Client: The target is a Bacillaceae antitoxin of the YezG family: MKKRITLNMVKNLIKMTEGIAKDREEMDNLVLNEAEGNHTSFENELQTLYRKLTQKISDMIPVEWGSFYFNGEVKDGEGGVYFFYKVVGEENEYQYSHLIPRTYQVEKKAYNHSLHELFHLTVQLQNVFMENQQEPWYSVTMIVNDETKLKVHFSYVNWNDSLFGPSARIKYFEYKYLSRELADEKDKEQMMKMKRYEEDFNSNNQ

The starting design is a 67-residue minibinder: MRNLLDPPSMGYIRYLLSALRKAAEYVERNGDDDGSVEATAEFERVARLVRRANERQKRWRRRVLAQ

Predicted starting complex, target first:
Amino acid sequence: MKKRITLNMVKNLIKMTEGIAKDREEMDNLVLNEAEGNHTSFENELQTLYRKLTQKISDMIPVEWGSFYFNGEVKDGEGGVYFFYKVVGEENEYQYSHLIPRTYQVEKKAYNHSLHELFHLTVQLQNVFMENQQEPWYSVTMIVNDETKLKVHFSYVNWNDSLFGPSARIKYFEYKYLSRELADEKDKEQMMKMKRYEEDFNSNNQ
Amino acid sequence: MRNLLDPPSMGYIRYLLSALRKAAEYVERNGDDDGSVEATAEFERVARLVRRANERQKRWRRRVLAQ
Repeated sequence: MKKRITLNMVKNLIKMTEGIAKDREEMDNLVLNEAEGNHTSFENELQTLYRKLTQKISDMIPVEWGSFYFNGEVKDGEGGVYFFYKVVGEENEYQYSHLIPRTYQVEKKAYNHSLHELFHLTVQLQNVFMENQQEPWYSVTMIVNDETKLKVHFSYVNWNDSLFGPSARIKYFEYKYLSRELADEKDKEQMMKMKRYEEDFNSNNQ
Repeated sequence: MRNLLDPPSMGYIRYLLSALRKAAEYVERNGDDDGSVEATAEFERVARLVRRANERQKRWRRRVLAQ
């Protein structure tokens, strides 16, 4: 049976949503003292940034999501970020972060600003390592699932010195973490070369 | 992750408002006639998201005020 959309139904939901926004702003003002102290340990700084990164990614996904797979690459203050996510009720498919503006009609300039903010947080995460006399990683992967706690992986593999460009590296991420089936023989060969490059790098740094 | 991100973000709330305003424009243009199946399904999807966001905000508010 068809259901009809009335203007009154839409206006009621708009009022509810505006109420959520107002309450959110009021409660944010009440918890302004949640800022971390300057004496926090290295571990506390990491946990703070993990929360900020996770919250930012969640804010950028305009639908109810079940999981996401984030990757950030940083070398000499340059690099990029991206993520894949699964929508609740559509867990057989992942969606690419950079298609969100087109898929959900999110304003492009605001979304690109959010991507820049996400990258900035990723650079801040790397800076925490350097400021604490830790070897800086070149990439970070963060994985969040429904029942699974946050998983964070750092990689010291220097892809910038490789022949594998950004598009190939995104495909490798999909292959490694998202179990992407590869039908194209050319793609299979490239993934195996990238896997060998990664394995060779890790063996040389034991 | 829904457990770690209980309150809805302002960005998510703004998205929901934008989607609802587009729905309002659709209804104003087309009236209360038989809506398309696609438009009705999209509205119901957004409506569910709004109701869940409201529940998340209420839960978070109670938690903050209990401290």

Where does it sit?

Consultant: Its two helices lie along a helical stretch of the target, including Val10, Leu13, Ile20, Arg24 and Met27, while its N-terminal loop reaches target Asp59 and Trp65. All structures and binding effects here are computed, not measured.

Client: Binder Pro7 rests against target Arg24. How does Pro7Arg change predicted affinity?

Consultant: It rises sharply, making this the incumbent. Arg7 still touches target Arg24 and adds a salt bridge to Asp28 and a hydrogen bond to Gln55, which probably outweigh the repulsion between the arginines.

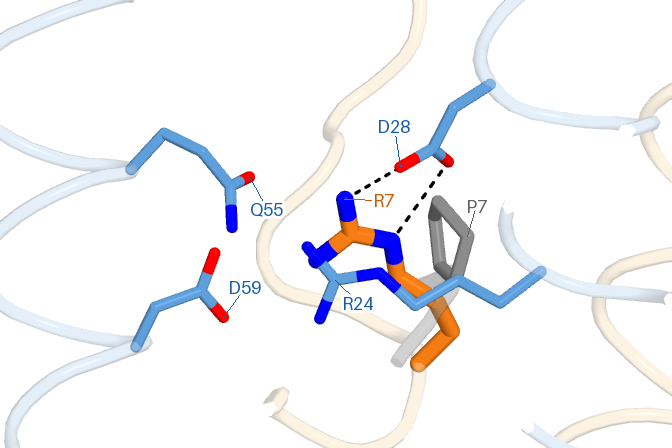
Pro7Arg, old side chain gray and new orange, with target Arg24, Asp28 and Gln55 in blue. Each close-up shows one of several predicted models, with close polar atoms joined by dashes; the description keeps to bonds found in a majority of the models.

Client: Binder Val27, in the first helix, touches target Ile5, Thr6 and Leu7. Is Val27His neutral?

Consultant: No, it's predicted to be highly detrimental. No reliable pose emerges, so new contacts are unknown. A larger, polar ring may fit this mostly hydrophobic patch poorly.

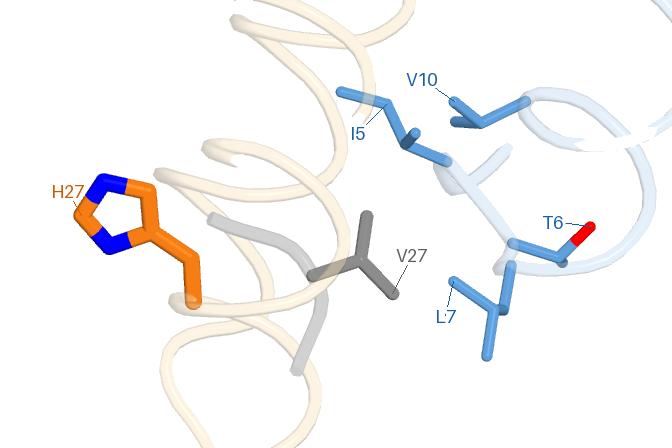
Val27His laid onto the earlier pose, near target Ile5, Thr6 and Leu7.

Client: Binder Val50, in the second helix, meets target Leu13 and Met16. Label Val50Pro beneficial, detrimental or neutral.

Consultant: Strongly detrimental, by prediction. Proline only grazes those residues and probably distorts the helix, since it lacks a backbone amide hydrogen.

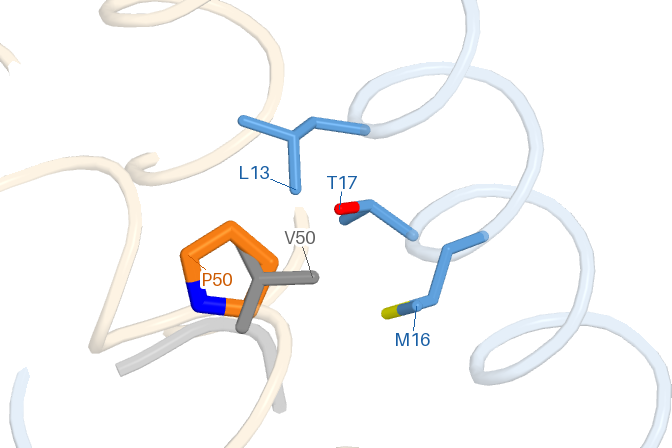
Val50Pro beside target Leu13, Met16 and Thr17.

Client: Ser9, in the binder's loop, hydrogen-bonds to the target backbone at Ser58 and Ile61. How does Ser9Lys bind compared with the incumbent?

Consultant: Much more weakly, in the model. Lysine touches target Trp65 and makes a salt bridge and backbone hydrogen bond with Glu64, apparently a poor exchange for the small hydroxyl's bonds.

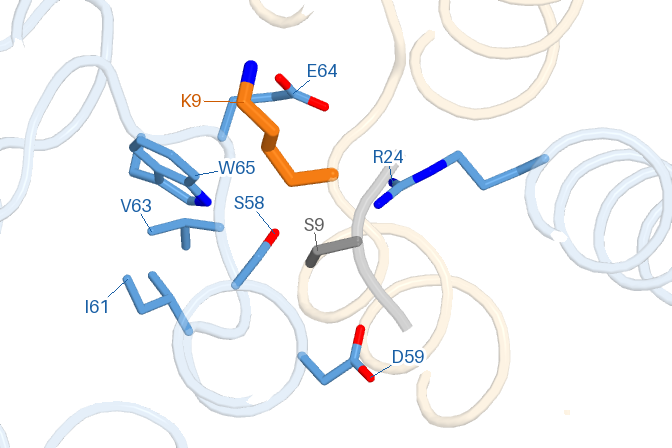
Ser9Lys with target Ser58, Ile61, Glu64 and Trp65.

Client: Binder Pro8 contacts target Ile20, and its backbone hydrogen-bonds to Arg24. What does Pro8Glu do to affinity?

Consultant: Predicted affinity falls steeply. The backbone bond survives, but the Ile20 contact goes, and the new carboxylate may be repelled by nearby target Glu64.

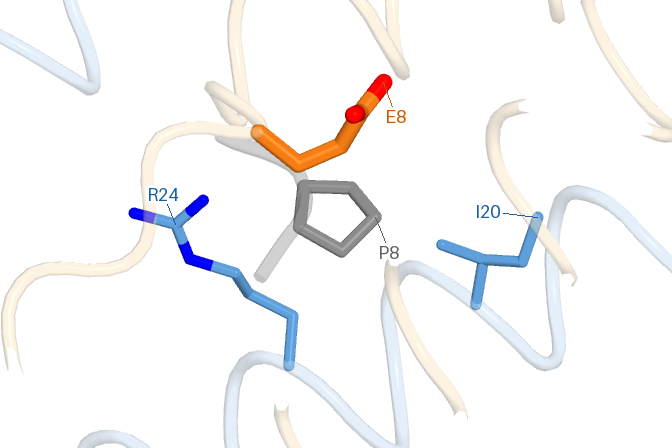
Pro8Glu near target Ile20 and Arg24.

Client: Is Pro8Lys, replacing that same proline against target Ile20, neutral?

Consultant: No, the prediction is again strongly detrimental. Lysine likewise keeps the backbone bond and loses Ile20. Since both charges fail, the likely cost is losing proline's packing and rigidity.

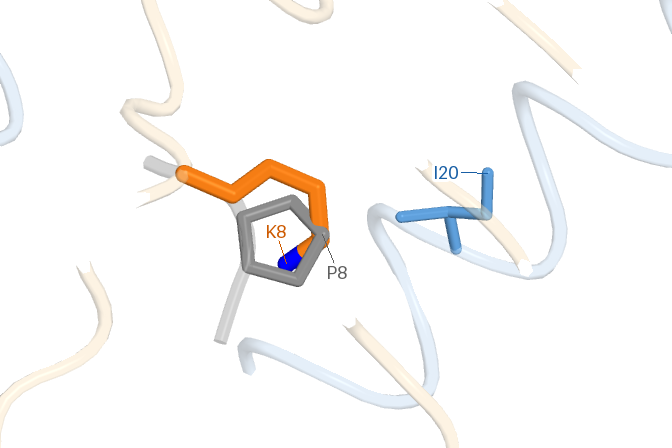
Pro8Lys beside target Ile20.

Client: Binder Ala23, in the first helix, touches target Val10. Which label fits Ala23Leu?

Consultant: Beneficial, as computed, and it joins the incumbent. Leu23 keeps that contact, and binder Leu20 now reaches Val10 too. The larger side chain plausibly fills out this hydrophobic patch.

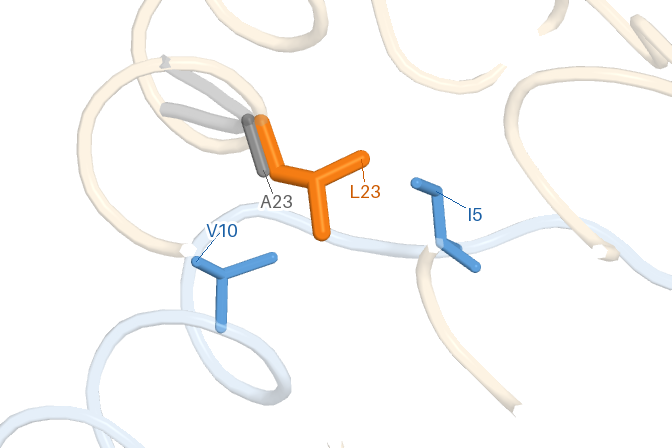
Ala23Leu with target Ile5 and Val10.

Client: Binder Tyr15, in the same helix, lies against target Pro62. How does Tyr15Trp compare with the incumbent?

Consultant: It's predicted to bind more weakly. Tryptophan touches target Pro62 and Tyr104, while binder Asn3 loses its hydrogen bond to target Thr148. The local contacts don't explain the decline.

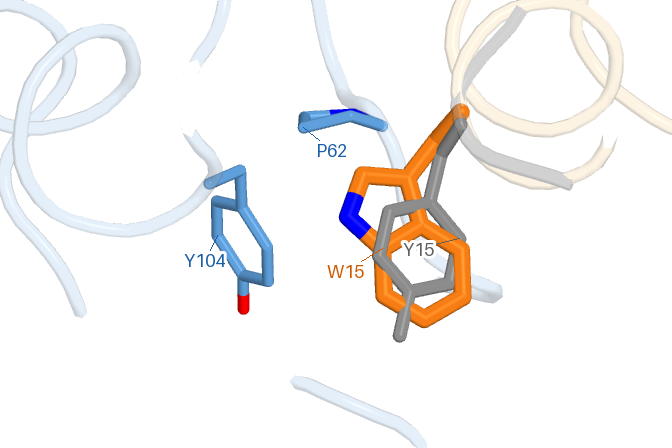
Tyr15Trp near target Pro62 and Tyr104.

Client: Binder Arg7 currently touches target Arg24 and pairs with Asp28. What happens to affinity with Arg7Pro?

Consultant: Predicted affinity drops sharply. Proline retains only the Arg24 contact, supporting the idea that the salt bridge matters.

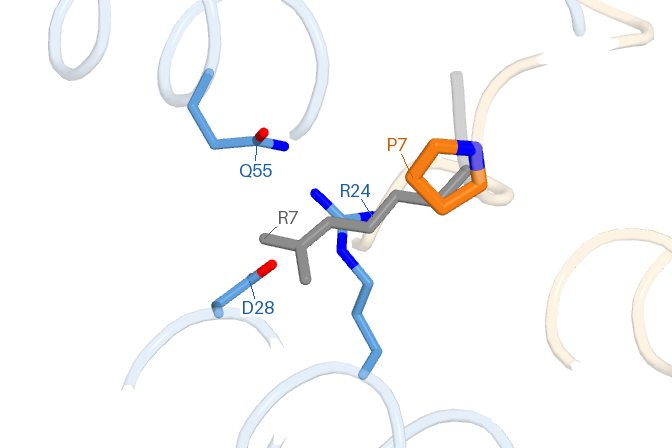
Arg7Pro with target Arg24, Asp28 and Gln55.

Client: Binder Tyr12, early in the first helix, contacts target Pro62, Val63 and Glu64, while binder Asp33, in a loop, brushes target Arg4. Is Tyr12His+Asp33Arg neutral?

Consultant: No, it's predicted to be beneficial, and both mutations carry forward. His12 stays against target Pro62 and Val63, hydrogen-bonds to Pro62's backbone and pairs backbone to backbone with Ile61. Arg33 has no lasting target contact. The new bonds may help, but this round cannot separate the mutations.

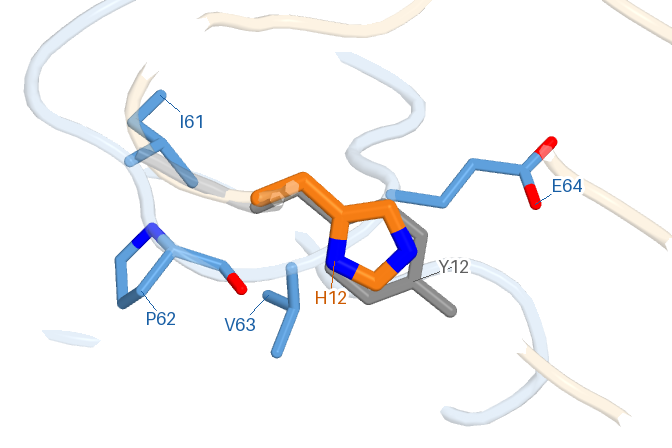
Tyr12His with target Ile61, Pro62, Val63 and Glu64.

Client: Leu4, in the binder's loop, touches target Val31, Leu32, Arg51 and Gln55. Binder Gly11, in the first helix, shares a backbone hydrogen bond with target Asp59. How would you label Leu4Pro+Gly11Ala?

Consultant: Detrimental, by prediction. Pro4 merely skims target Gln55, whereas Ala11 keeps the bond and adds contacts with target Met60, Ile61 and Pro62. Lost leucine packing or crowding by alanine could be responsible; neither mutation is tested alone.

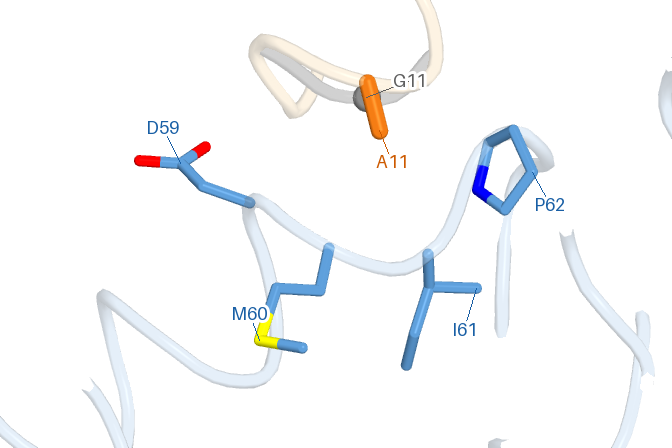
Gly11Ala with target Asp59, Met60, Ile61 and Pro62.

Client: Binder Ala53, in the second helix, hardly reaches target Ile20. How does Ala53Met bind?

Consultant: About as the incumbent does, in the model, so it isn't kept. Methionine settles against Ile20, but binder Ile13 loses its contact there, perhaps cancelling the gain.

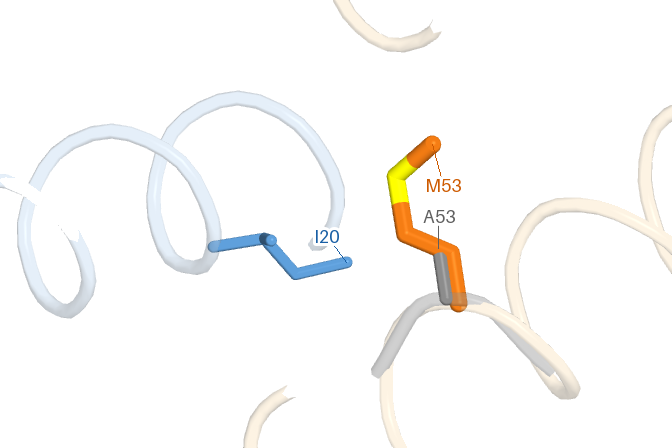
Ala53Met beside target Ile20.

Client: In that helix, binder Arg52 forms a salt bridge with target Glu64, and binder Asn54 meets target Met16 and Ile20. How does Arg52Asp+Asn54Tyr affect affinity?

Consultant: Predicted affinity falls a long way. Tyr54 keeps the same partners, while Asp52 has no stable target contact. The lost salt bridge is a plausible cause, though tyrosine's bulk may contribute.

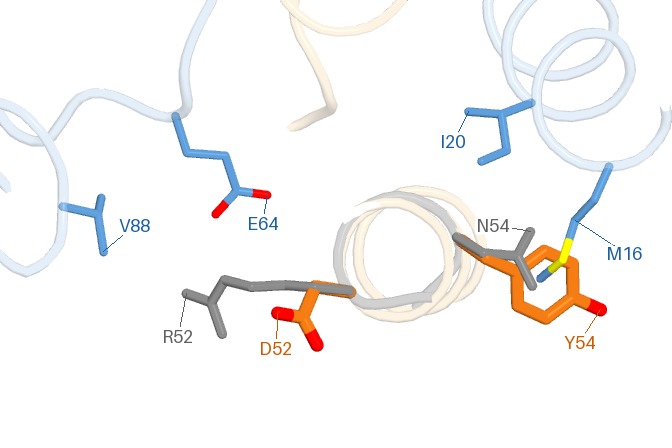
Arg52Asp+Asn54Tyr with target Met16, Ile20 and Glu64.

Client: Binder Met10 opens the first helix, touching target Arg24 and Asp59, with a backbone hydrogen bond to the latter. Is Met10Pro neutral?

Consultant: No, it's computed to be very detrimental. Only the Arg24 contact remains, and binder Ser9 loses its bond to target Ser58. Proline cannot donate a backbone hydrogen bond, which probably loosens this segment.

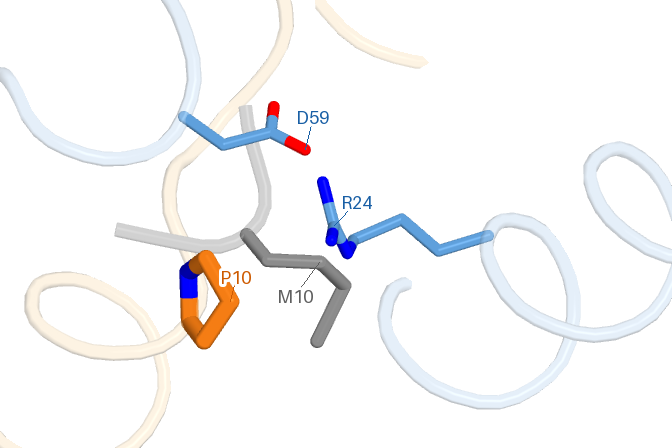
Met10Pro near target Arg24 and Asp59.

Client: Back at binder Ala53, which grazes target Ile20, is Ala53Leu beneficial, detrimental or neutral?

Consultant: Detrimental, in the prediction. Leucine scarcely reaches Ile20 either, binder Pro8 loses contact with it, and binder His12 loses its bonds to target Ile61 and Pro62. Branched leucine may disturb its neighbours more than flexible methionine does.

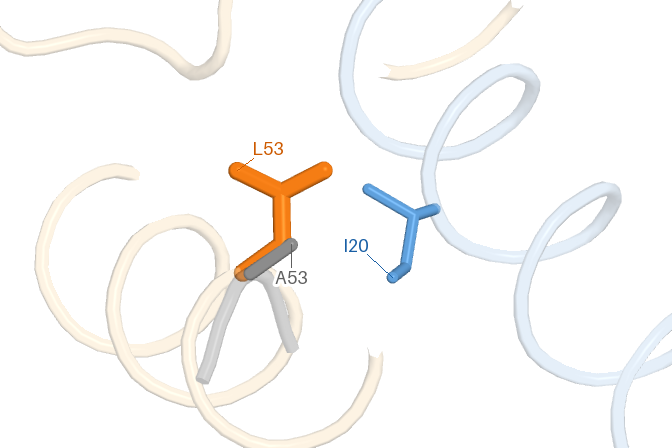
Ala53Leu beside target Ile20.

Client: Which design is best overall?

Consultant: The one carrying Pro7Arg+Tyr12His+Ala23Leu+Asp33Arg. Its predicted binding is far better than the starting design's, and its interface is modelled with confidence: MRNLLDRPSMGHIRYLLSALRKLAEYVERNGDRDGSVEATAEFERVARLVRRANERQKRWRRRVLAQ

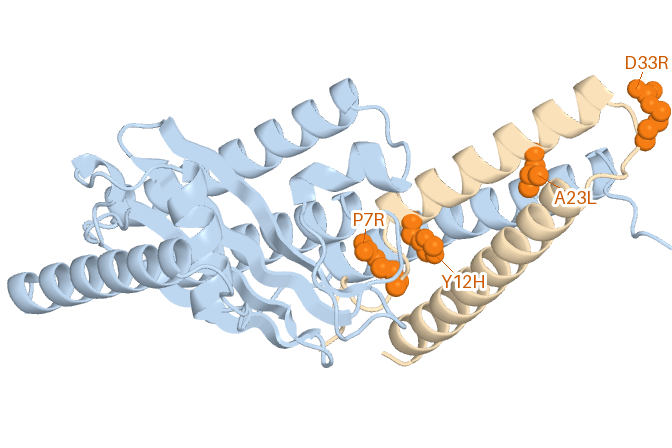
The final complex, target pale blue and binder pale orange, with the mutated side chains as orange spheres.

Client: What does this target want from a binder?

Consultant: In the binder's N-terminal loop, the predictions favor arginine at 7 to reach target Asp28, proline at 8 against Ile20, and serine at 9 to bond with the target backbone. Binder position 10 seems to need a residue that can donate a backbone hydrogen bond.

Along the helices, they favor aliphatic side chains on the target's hydrophobic face: binder Leu23 on target Val10, binder Val27 by target Ile5 and Leu7, and binder Val50 on target Leu13 and Met16. The binder's His12 and Arg33 are supported only as a pair, as is keeping Leu4 with Gly11, and Arg52 with Asn54.

They disfavor proline at binder positions 7, 10 and 50, either charge at 8, lysine at 9 and histidine at 27. Extra bulk at 15 or 53 brings no predicted gain, so judge each new contact against those it displaces.